The target is a molybdenum cofactor cytidylyltransferase from Litchfieldia, or possibly one domain of that enzyme.

Target sequence: MREGGVVGIYLAAGKSSRMGTHKLSLPFGNISLGSFALQTILSSPLKSTIIVTKTEDKLNWISPSFLSEELAFKWKIISSPNSNLGQSESLKAGLTQASFLNAQAVIIFLADQPFVSSIMIQKLFCEYKEIISVKVLEKKTDFIAASINGIIKPPIIFLSHSFPKLFTLTGDQGARSLINNGQLKGKIISFNDEKLFLDVDTEHDYNFALSNLTVKN

The starting design is a minibinder of 91 residues: STLLYRMLEAIDRNGREQHGATPLGIYHPPSRRDEPGDYTVFRVEAQFRDADGRDVALIFRVTFRRPPGSTSTDINDQEFESIELLERRPL

Here is the predicted structure of the unmutated complex.
Amino acid sequence: MREGGVVGIYLAAGKSSRMGTHKLSLPFGNISLGSFALQTILSSPLKSTIIVTKTEDKLNWISPSFLSEELAFKWKIISSPNSNLGQSESLKAGLTQASFLNAQAVIIFLADQPFVSSIMIQKLFCEYKEIISVKVLEKKTDFIAASINGIIKPPIIFLSHSFPKLFTLTGDQGARSLINNGQLKGKIISFNDEKLFLDVDTEHDYNFALSNLTVKN
Amino acid sequence: STLLYRMLEAIDRNGREQHGATPLGIYHPPSRRDEPGDYTVFRVEAQFRDADGRDVALIFRVTFRRPPGSTSTDINDQEFESIELLERRPL
């Protein structure tokens, strides 16, 4: 089984209407908010990550360091013209490309969750490798999801046999709705550090996230 | 990255204006090559719908140059030089 069978999907097509600016371009340490988690993802064992953007995105939030010879081959951009119809359209655009690449699984990230850590990614990958190493399976595992306080949140790995159900999502449905209603079955990896799941939706969230940078990387 | 944005805009414009093709918004990562004379060359595959309604991959060479006398190491300060279609491949 090839290590490159898992494809990252980095959802960066969300609206920033509450903040009045394109929030992914906001400064966040030495880099932009949108590049902070992406830097972690591109430094991981993932061989390929699909960045899903709005058609009108000027991409200035994407760090020029990602254009280096070492990192440029690890990511692709797709523009999602239907992203205004909801998060499900952005996810499905990424899934279409992952399917074109013959992905055995995808791992979903949100660009507004800057504190996704390499340890989180590693733990999900270790569980994925355990699942695919079992040769005599009749019972399929559909996903491996991170969680905090009993709530499933990205990052989430979906195995490719679950993709047809992901394509049924509409509007602002996230993939976790299929988990919560029992349509998908899988493994849940609990974390206890709430910082890892901090998302930036408002100016207050951004200032709070900034205060967490001074602690450490 | 402003260089990344400029690269993709040049690709979209060239596909429309020189090849009658509509961009599909799918770009494979540029493979980068530094060349003599302070040139940086990218090979970029992008997906289009051609005039006959068929989906195609267009592969471009996009060349940027560090301005003569510049001391900047920021790739975003490089200037667009040229774009050339290398290959057309059906999807």
């Amino acid at each position: 089984m090839r290590e490159g069978g898992v494809v990252g999907i980095y959802l960066a097509a969300g609206k920033s209407s509450r903040m009045g600016t394109h929030k992914l371009s906001l400064p966040f340490g030495n880099i932009s908010l949108g590049s902070f988690a992406l830097q972690t993802i591109l430094s991981s064992p993932l061989k390929s990550t699909i960045i899903v953007t709005k058609t009108e995105d000027k991409l200035n939030w994407i760090s020029p360091s990602f254009l280096s010879e070492e990192l440029a081959f690890k990511w692709k951009i797709i523009s999602s013209p239907n992203s205004n119809l909801g998060q499900s359209e952005s996810l499905k655009a990424g899934l279409t490309q992952a399917s074109f690449l013959n992905a055995q699984a995808v791992i979903i990230f949100l660009a507004d969750q800057p504190f996704v850590s390499s340890i989180m990614i590693q733990k999900l990958f270790c569980e994925y490798k355990e699942i695919i190493s079992v040769k005599v399976l009749e019972k399929k595992t559909d996903f491996i999801a991170a969680s905090i306080n009993g709530i499933i949140k990205p990052p989430i790995i979906f195995l490719s046999h679950s993709f047809p159900k992901l394509f049924t999502l509409t509007g602002d449905q996230g993939a976790r709705s299929l988990i919560n209603n029992g349509q998908l079955k899988g493994k849940i990896i609990s974390f206890n550090d709430e910082k890892l799941f901090l998302d930036v939706d408002t100016e207050h969230d951004y200032n709070f996230a900034l205060s967490n940078l001074t602690v450490k990387n | 990255s402003t260089l990344l944005y400029r690269m993709l805009e040049a690709i979209d414009r060239n596909g429309r204006e020189q090849h009658g093709a509509t961009p599909l918004g799918i770009y494979h990562p540029p493979s980068r090559r530094d060349e003599p004379g302070d040139y940086t060359v990218f090979r970029v595959e992008a997906q289009f719908r051609d005039a006959d309604g068929r989906d195609v991959a267009l592969i471009f060479r996009v060349t940027f140059r560090r301005p003569p006398g510049s001391t900047s190491t920021d790739i975003n300060d490089q200037e667009f030089e040229s774009i050339e279609l290398l290959e057309r491949r059906p999807l």

The site combines an exposed strand of the target, W75 to S79, with the loops and short helical stretches between D57 and F73, and with Q97 on a nearby helix. In the starting model, the binder's first strand lies along the target strand, with backbone hydrogen bonds from binder G25 to target S79 and from binder Y27 to target I77. The binder's first helix lies beside target residues K58 to I62.

All structures here are computed, and every effect on binding comes from calculation rather than experiment. Each variant makes one mutation in the incumbent, the best design up to that point.

## Variant 1: T2S

With T2S, the predicted hold of the binder on the target is essentially unchanged. T2, in the binder's opening loop, has no consistent contact with the target. The smaller serine hydrogen-bonds to the backbone of target K58 and L59, and both touches N60 and bonds to it through the backbone. Such bonds at an exposed edge may do little more than replace bonds to water. The incumbent stays.

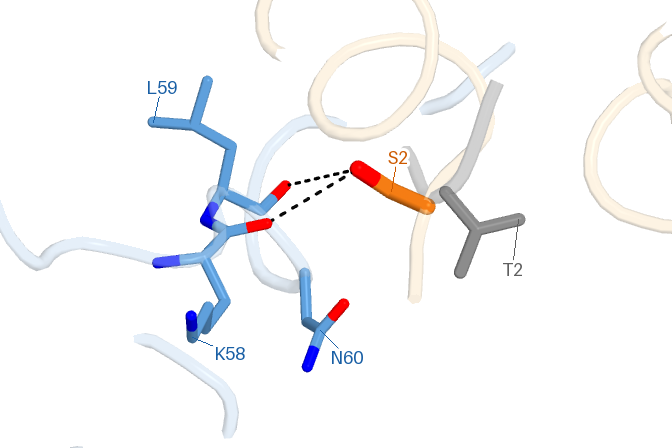
T2S beside target K58, L59 and N60, with the old side chain in gray, the new one in orange and target residues in blue. In every panel, a dashed line is a polar contact in that particular model; only those that persist from model to model count as bonds in the text.

## Variant 2: I75R

With I75R introduced, the predicted affinity of the binder for the target falls. Binder I75 sits in a loop and grazes target P64 and L67, both nonpolar. The arginine variant cannot be placed reliably on the target, so its contacts are unknown. A long, charged side chain plausibly suits this greasy surface poorly, and the mutation is dropped.

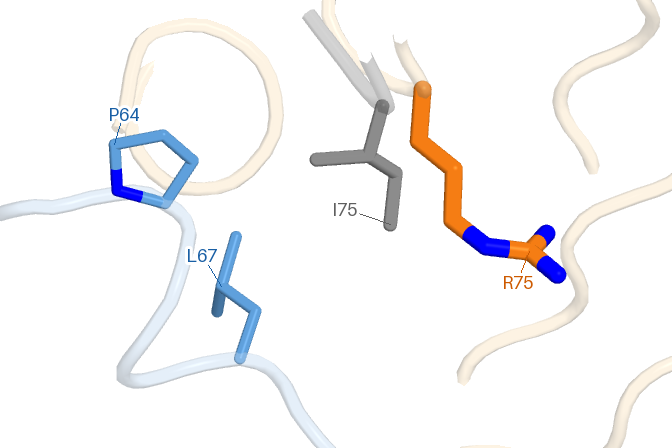
I75R near target P64 and L67, with the variant laid onto the earlier design's pose.

## Variant 3: L4K

Following L4K, binding is predicted to be greatly reduced. L4 projects from the binder's first helix into a hydrophobic pocket formed by target L59, I62, L67, W75 and I77. With lysine there, the model finds no dependable arrangement of the two proteins. The likely reason is that burying a charge means stripping away its water, and these side chains offer no compensating partner. Leucine stays.

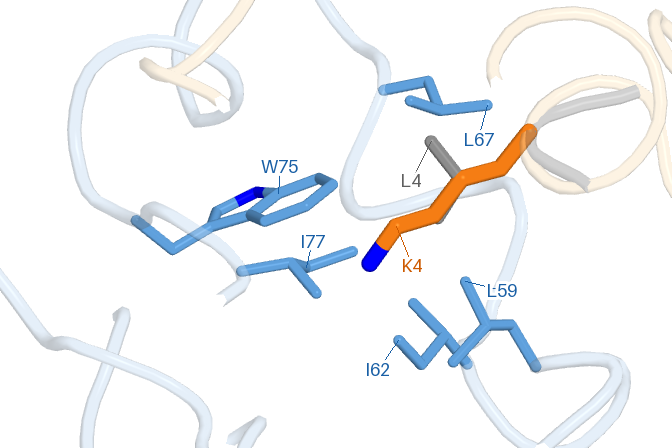
L4K among target L59, I62, L67, W75 and I77, with the variant laid onto the earlier design's pose.

## Variant 4: Y27H

Set against the incumbent, the Y27H variant is predicted to bind about equally well. Y27, on the binder's first strand, makes a backbone hydrogen bond with target I77 and rests its ring against that residue. Histidine keeps the bond but loses the ring contact. Binder P29 also loses contact with target K76, and binder N76 with target P64. The tolerance suggests that the backbone pairing matters more here than the tyrosine ring. Y27H is not adopted.

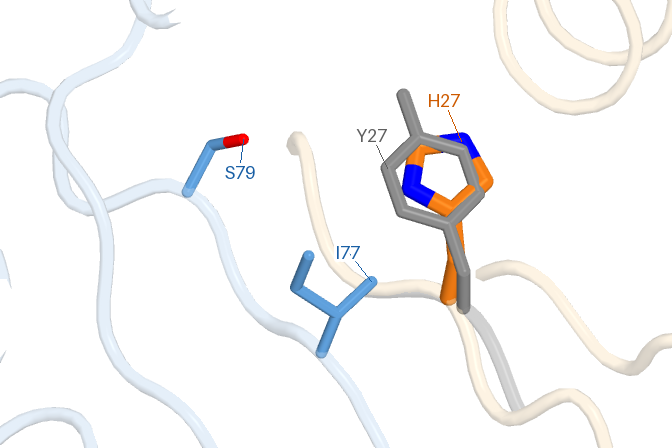
Y27H beside target I77 and S79.

## Variant 5: L4F

With L4F, the modelled hold on the target loosens sharply. Phenylalanine preserves the hydrophobic character that leucine brings to target L59, I62, L67, W75 and I77, yet the variant has no trustworthy bound position. Its ring is larger and more rigid, so the pocket may select for shape as well as greasiness. The starting design remains the incumbent.

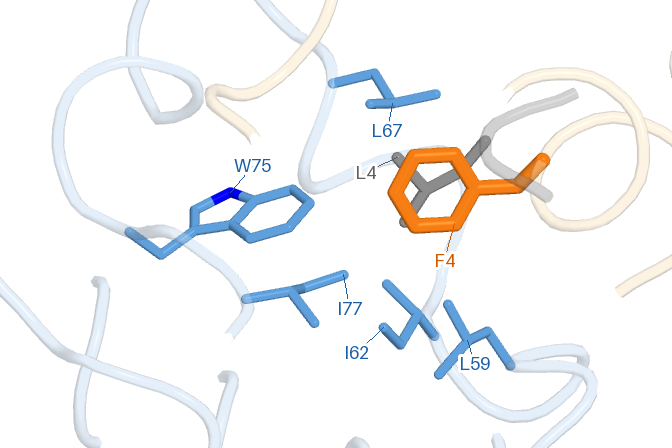
L4F with target L59, I62, L67, W75 and I77.

## Variant 6: P30L

With P30L introduced, the computed affinity rises greatly. P30, on the binder's first strand, only brushes target L67 and A72, and leucine only brushes F73, so direct contact hardly explains the gain.

More happens around it. Binder H28 gains a hydrogen bond to the backbone of target F73, and binder F42 comes against target L67. Meanwhile binder L4 loses contact with target I77, and binder P29 with target F73 and K76. Proline restricts the backbone and lacks an amide hydrogen, so removing it may let the strand settle more favorably. This variant becomes the incumbent.

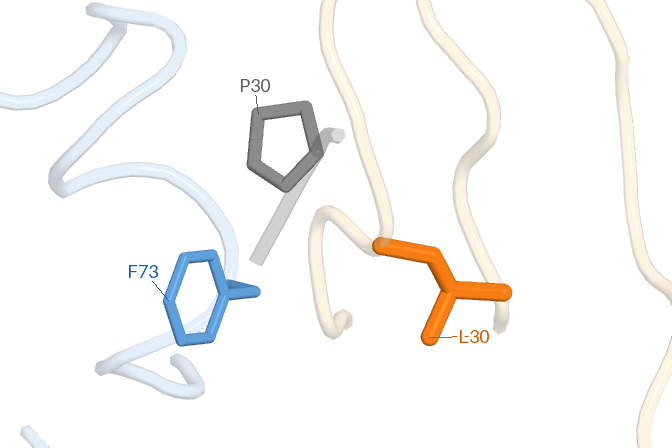
P30L near target F73, with the old binder laid onto the new pose.

## Variant 7: D34T

Following D34T, predicted binding is practically unaltered. Binder D34, further along the first strand, lies near target E69, a like charge, and removing an acid might seem helpful. In the incumbent, however, aspartate makes only glancing contact with E69, as does the threonine that replaces it. Any repulsion is probably too weak to matter, and D34 stays.

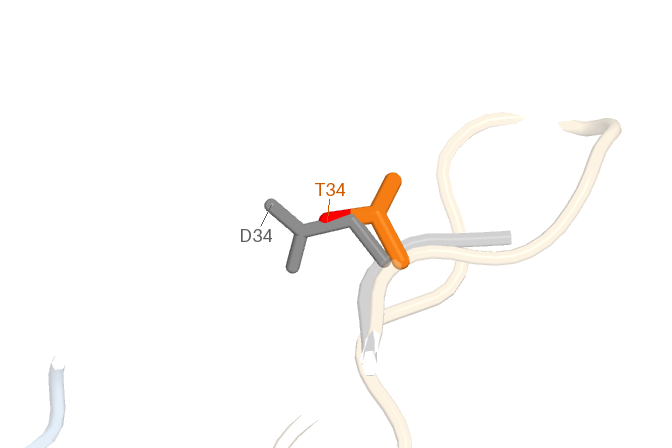
D34T, with no target residue close enough to be drawn.

## Variant 8: Q47L

Compared with the incumbent, the Q47L variant is predicted to bind more weakly. Q47, on the binder's second strand, lightly touches target Q97 and F100. Leucine makes no lasting contact with the target, and binder I75 also loses its contact with target L67. Glutamine's reach and polar amide may suit the neighborhood of Q97 better than a shorter hydrocarbon does, though such light contacts leave this uncertain. Q47 is retained.

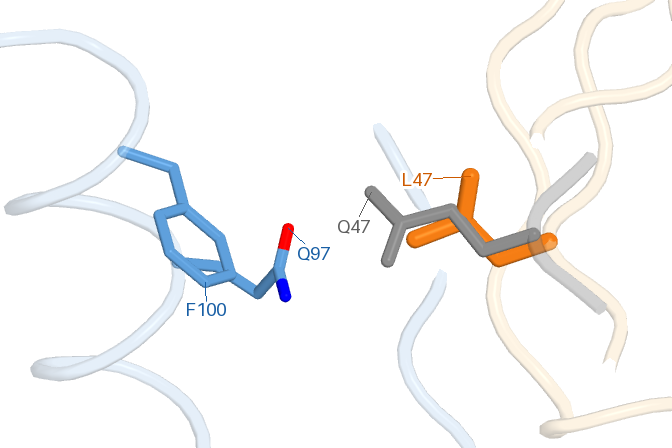
Q47L near target Q97 and F100.

## Variant 9: L8Q

With L8Q, the binder's predicted hold loosens markedly. L8 lies one helical turn from L4 and skims target L59 and I77. Glutamine skims the same residues, while binder Y27 loses its side-chain contact with I77. Y27H lost that contact without evident cost, so the contacts alone do not explain the result. Leucine may shield the rim of the hydrophobic pocket or support the helix against the rest of the binder, tasks for which a polar amide is less suited. L8 stays.

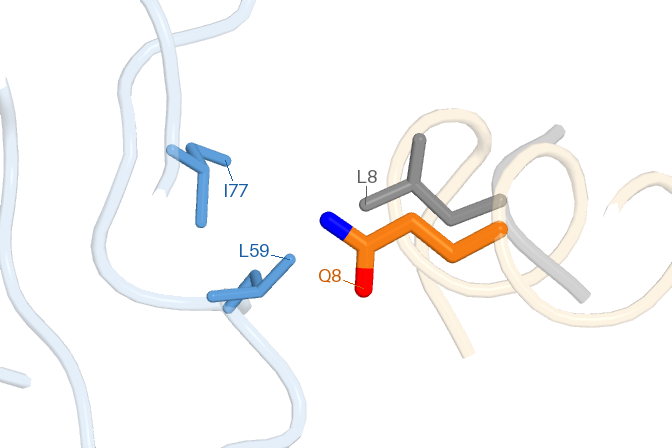
L8Q beside target L59 and I77.

## Variant 10: L4F

With L4F introduced again, now alongside P30L, the predicted affinity falls steeply. This time the complex can be examined. Binder L4 contacts target L59, I62, L67 and W75, and phenylalanine contacts all of these and I77 as well. Touching more of the target evidently need not mean fitting it better. The ring may crowd the pocket or hold the helix at a poorer angle, which would agree with the earlier L4F result. Leucine is kept.

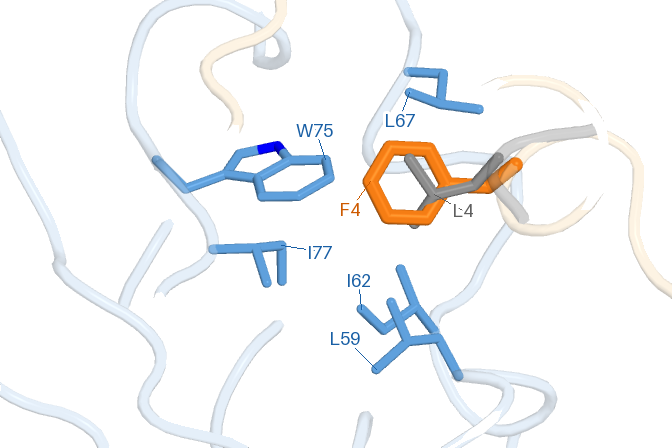
L4F in the P30L background, with target L59, I62, L67, W75 and I77.

## Variant 11: Y5L

Following Y5L, computed binding is about the same. In the incumbent, Y5 on the binder's first helix lies against target K58 and hydrogen-bonds to it. Leucine keeps the contact but cannot make the bond, and binder Y27 slips away from the side chain of target I77. Resting against the hydrocarbon stem of the lysine appears sufficient, with the exposed hydrogen bond adding little. The incumbent is unchanged.

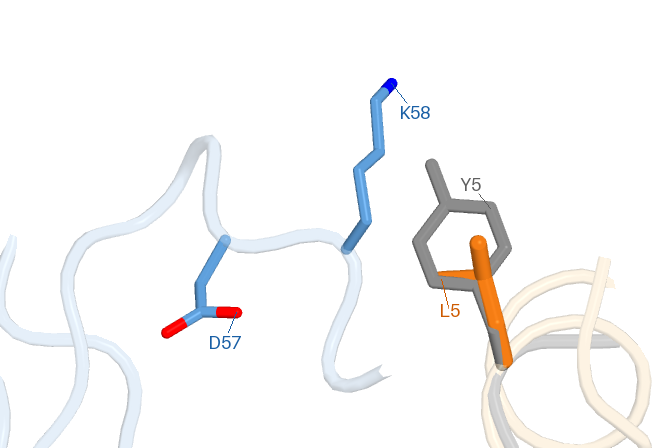
Y5L near target D57 and K58.

## Variant 12: P29I

Against the incumbent, the P29I variant is predicted to bind more tightly. Proline and isoleucine both contact target A72 and W75 from the binder's first strand. Elsewhere, binder L4 regains target I77, and binder Q47 forms a hydrogen bond with target Q97. Isoleucine branches close to the backbone and favors strands, so it may improve the strand's geometry while still covering the same nonpolar surface. This variant, carrying P29I and P30L, becomes the incumbent.

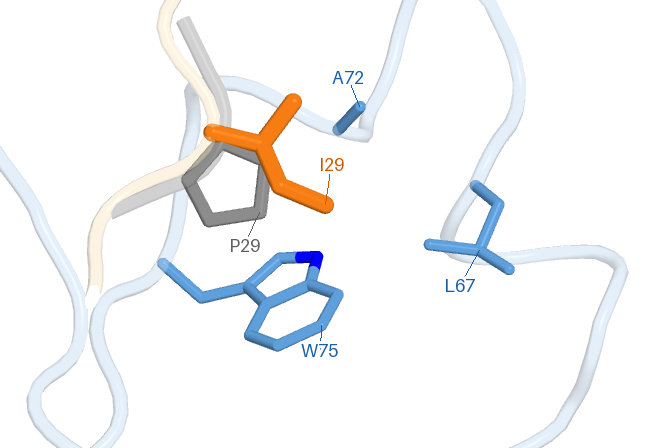
P29I with target L67, A72 and W75.

## Variant 13: L30V

With L30V, the expected hold on the target is much the same. Binder L30 is only just in touch with target F73, and the same is true of valine. Their equivalence supports the inference that P30L helps mainly by removing proline, with little owed to the particular shape of leucine. L30 remains.

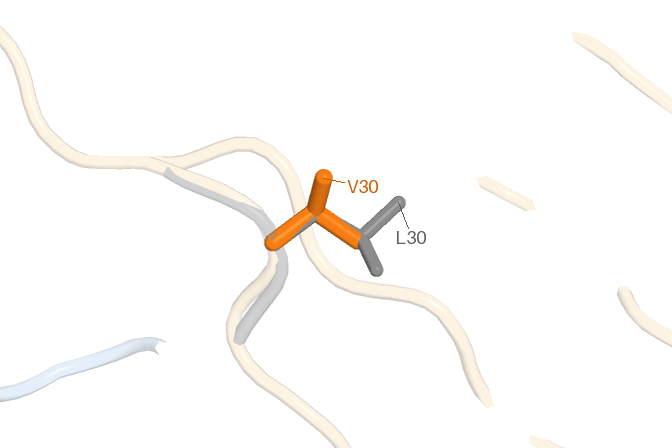
L30V, with no target residue near enough to be drawn.

## Variant 14: I75L

With I75L introduced, the predicted affinity holds steady. Binder I75 now rests on target P64, whereas leucine rests on target L67, and binder R32 gains a contact with target E69. One nonpolar contact is traded for another. Together with I75R, this suggests that the position prefers a hydrophobic side chain but allows some freedom of shape. I75 is kept.

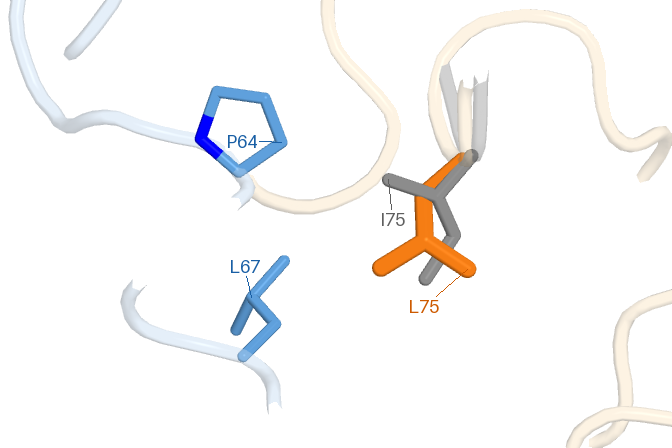
I75L beside target P64 and L67.

## Variant 15: Y5R

Following Y5R, modelled binding shows no real change. Like tyrosine, arginine lies along target K58, and it adds a hydrogen bond to the backbone of target D57. Binder Y27 again loses its side-chain contact with target I77. Aromatic, aliphatic and charged residues all serve at position 5, probably because it is exposed enough for polar groups to stay in water. The mutation is not carried forward.

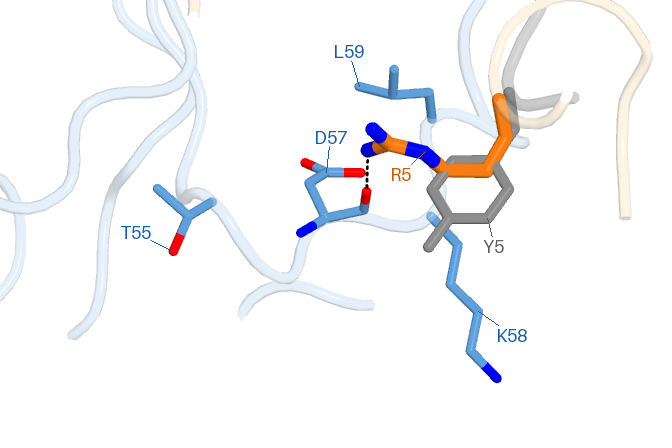
Y5R near target T55, D57, K58 and L59.

## The final design

The best design carries P29I and P30L. It is predicted to bind far better than the starting design, and its interface is modelled with confidence.

Final sequence: STLLYRMLEAIDRNGREQHGATPLGIYHILSRRDEPGDYTVFRVEAQFRDADGRDVALIFRVTFRRPPGSTSTDINDQEFESIELLERRPL

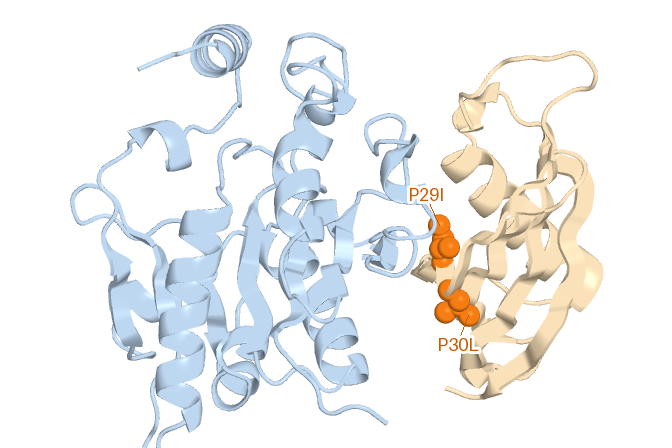
The final complex, with the target in pale blue, the binder in pale orange and the side chains that differ from the start as orange spheres.

## What the target asks of a binder

The predictions favor a hydrophobic anchor beside a well-paired strand. The anchor is binder L4, seated among target L59, I62, L67, W75 and I77, with leucine at position 8 on the rim. Along the strand, binder G25 and Y27 bond to the backbone of target S79 and I77, binder I26 meets target I78 and Q97, and binder H28 bonds to the backbone of target F73. Position 29 does well with isoleucine against target A72 and W75, and position 30 with leucine or valine.

At the edges, the models favor glutamine at binder position 47, facing target Q97, and isoleucine or leucine at position 75, near target P64 and L67. Positions 2, 5, 27 and 34 tolerate the substitutions tried, and extra hydrogen bonds at 2 and 5 bring no predicted gain. The choices to avoid, on these predictions, are lysine or phenylalanine at 4, glutamine at 8, leucine at 47, arginine at 75, and proline at 29 or 30.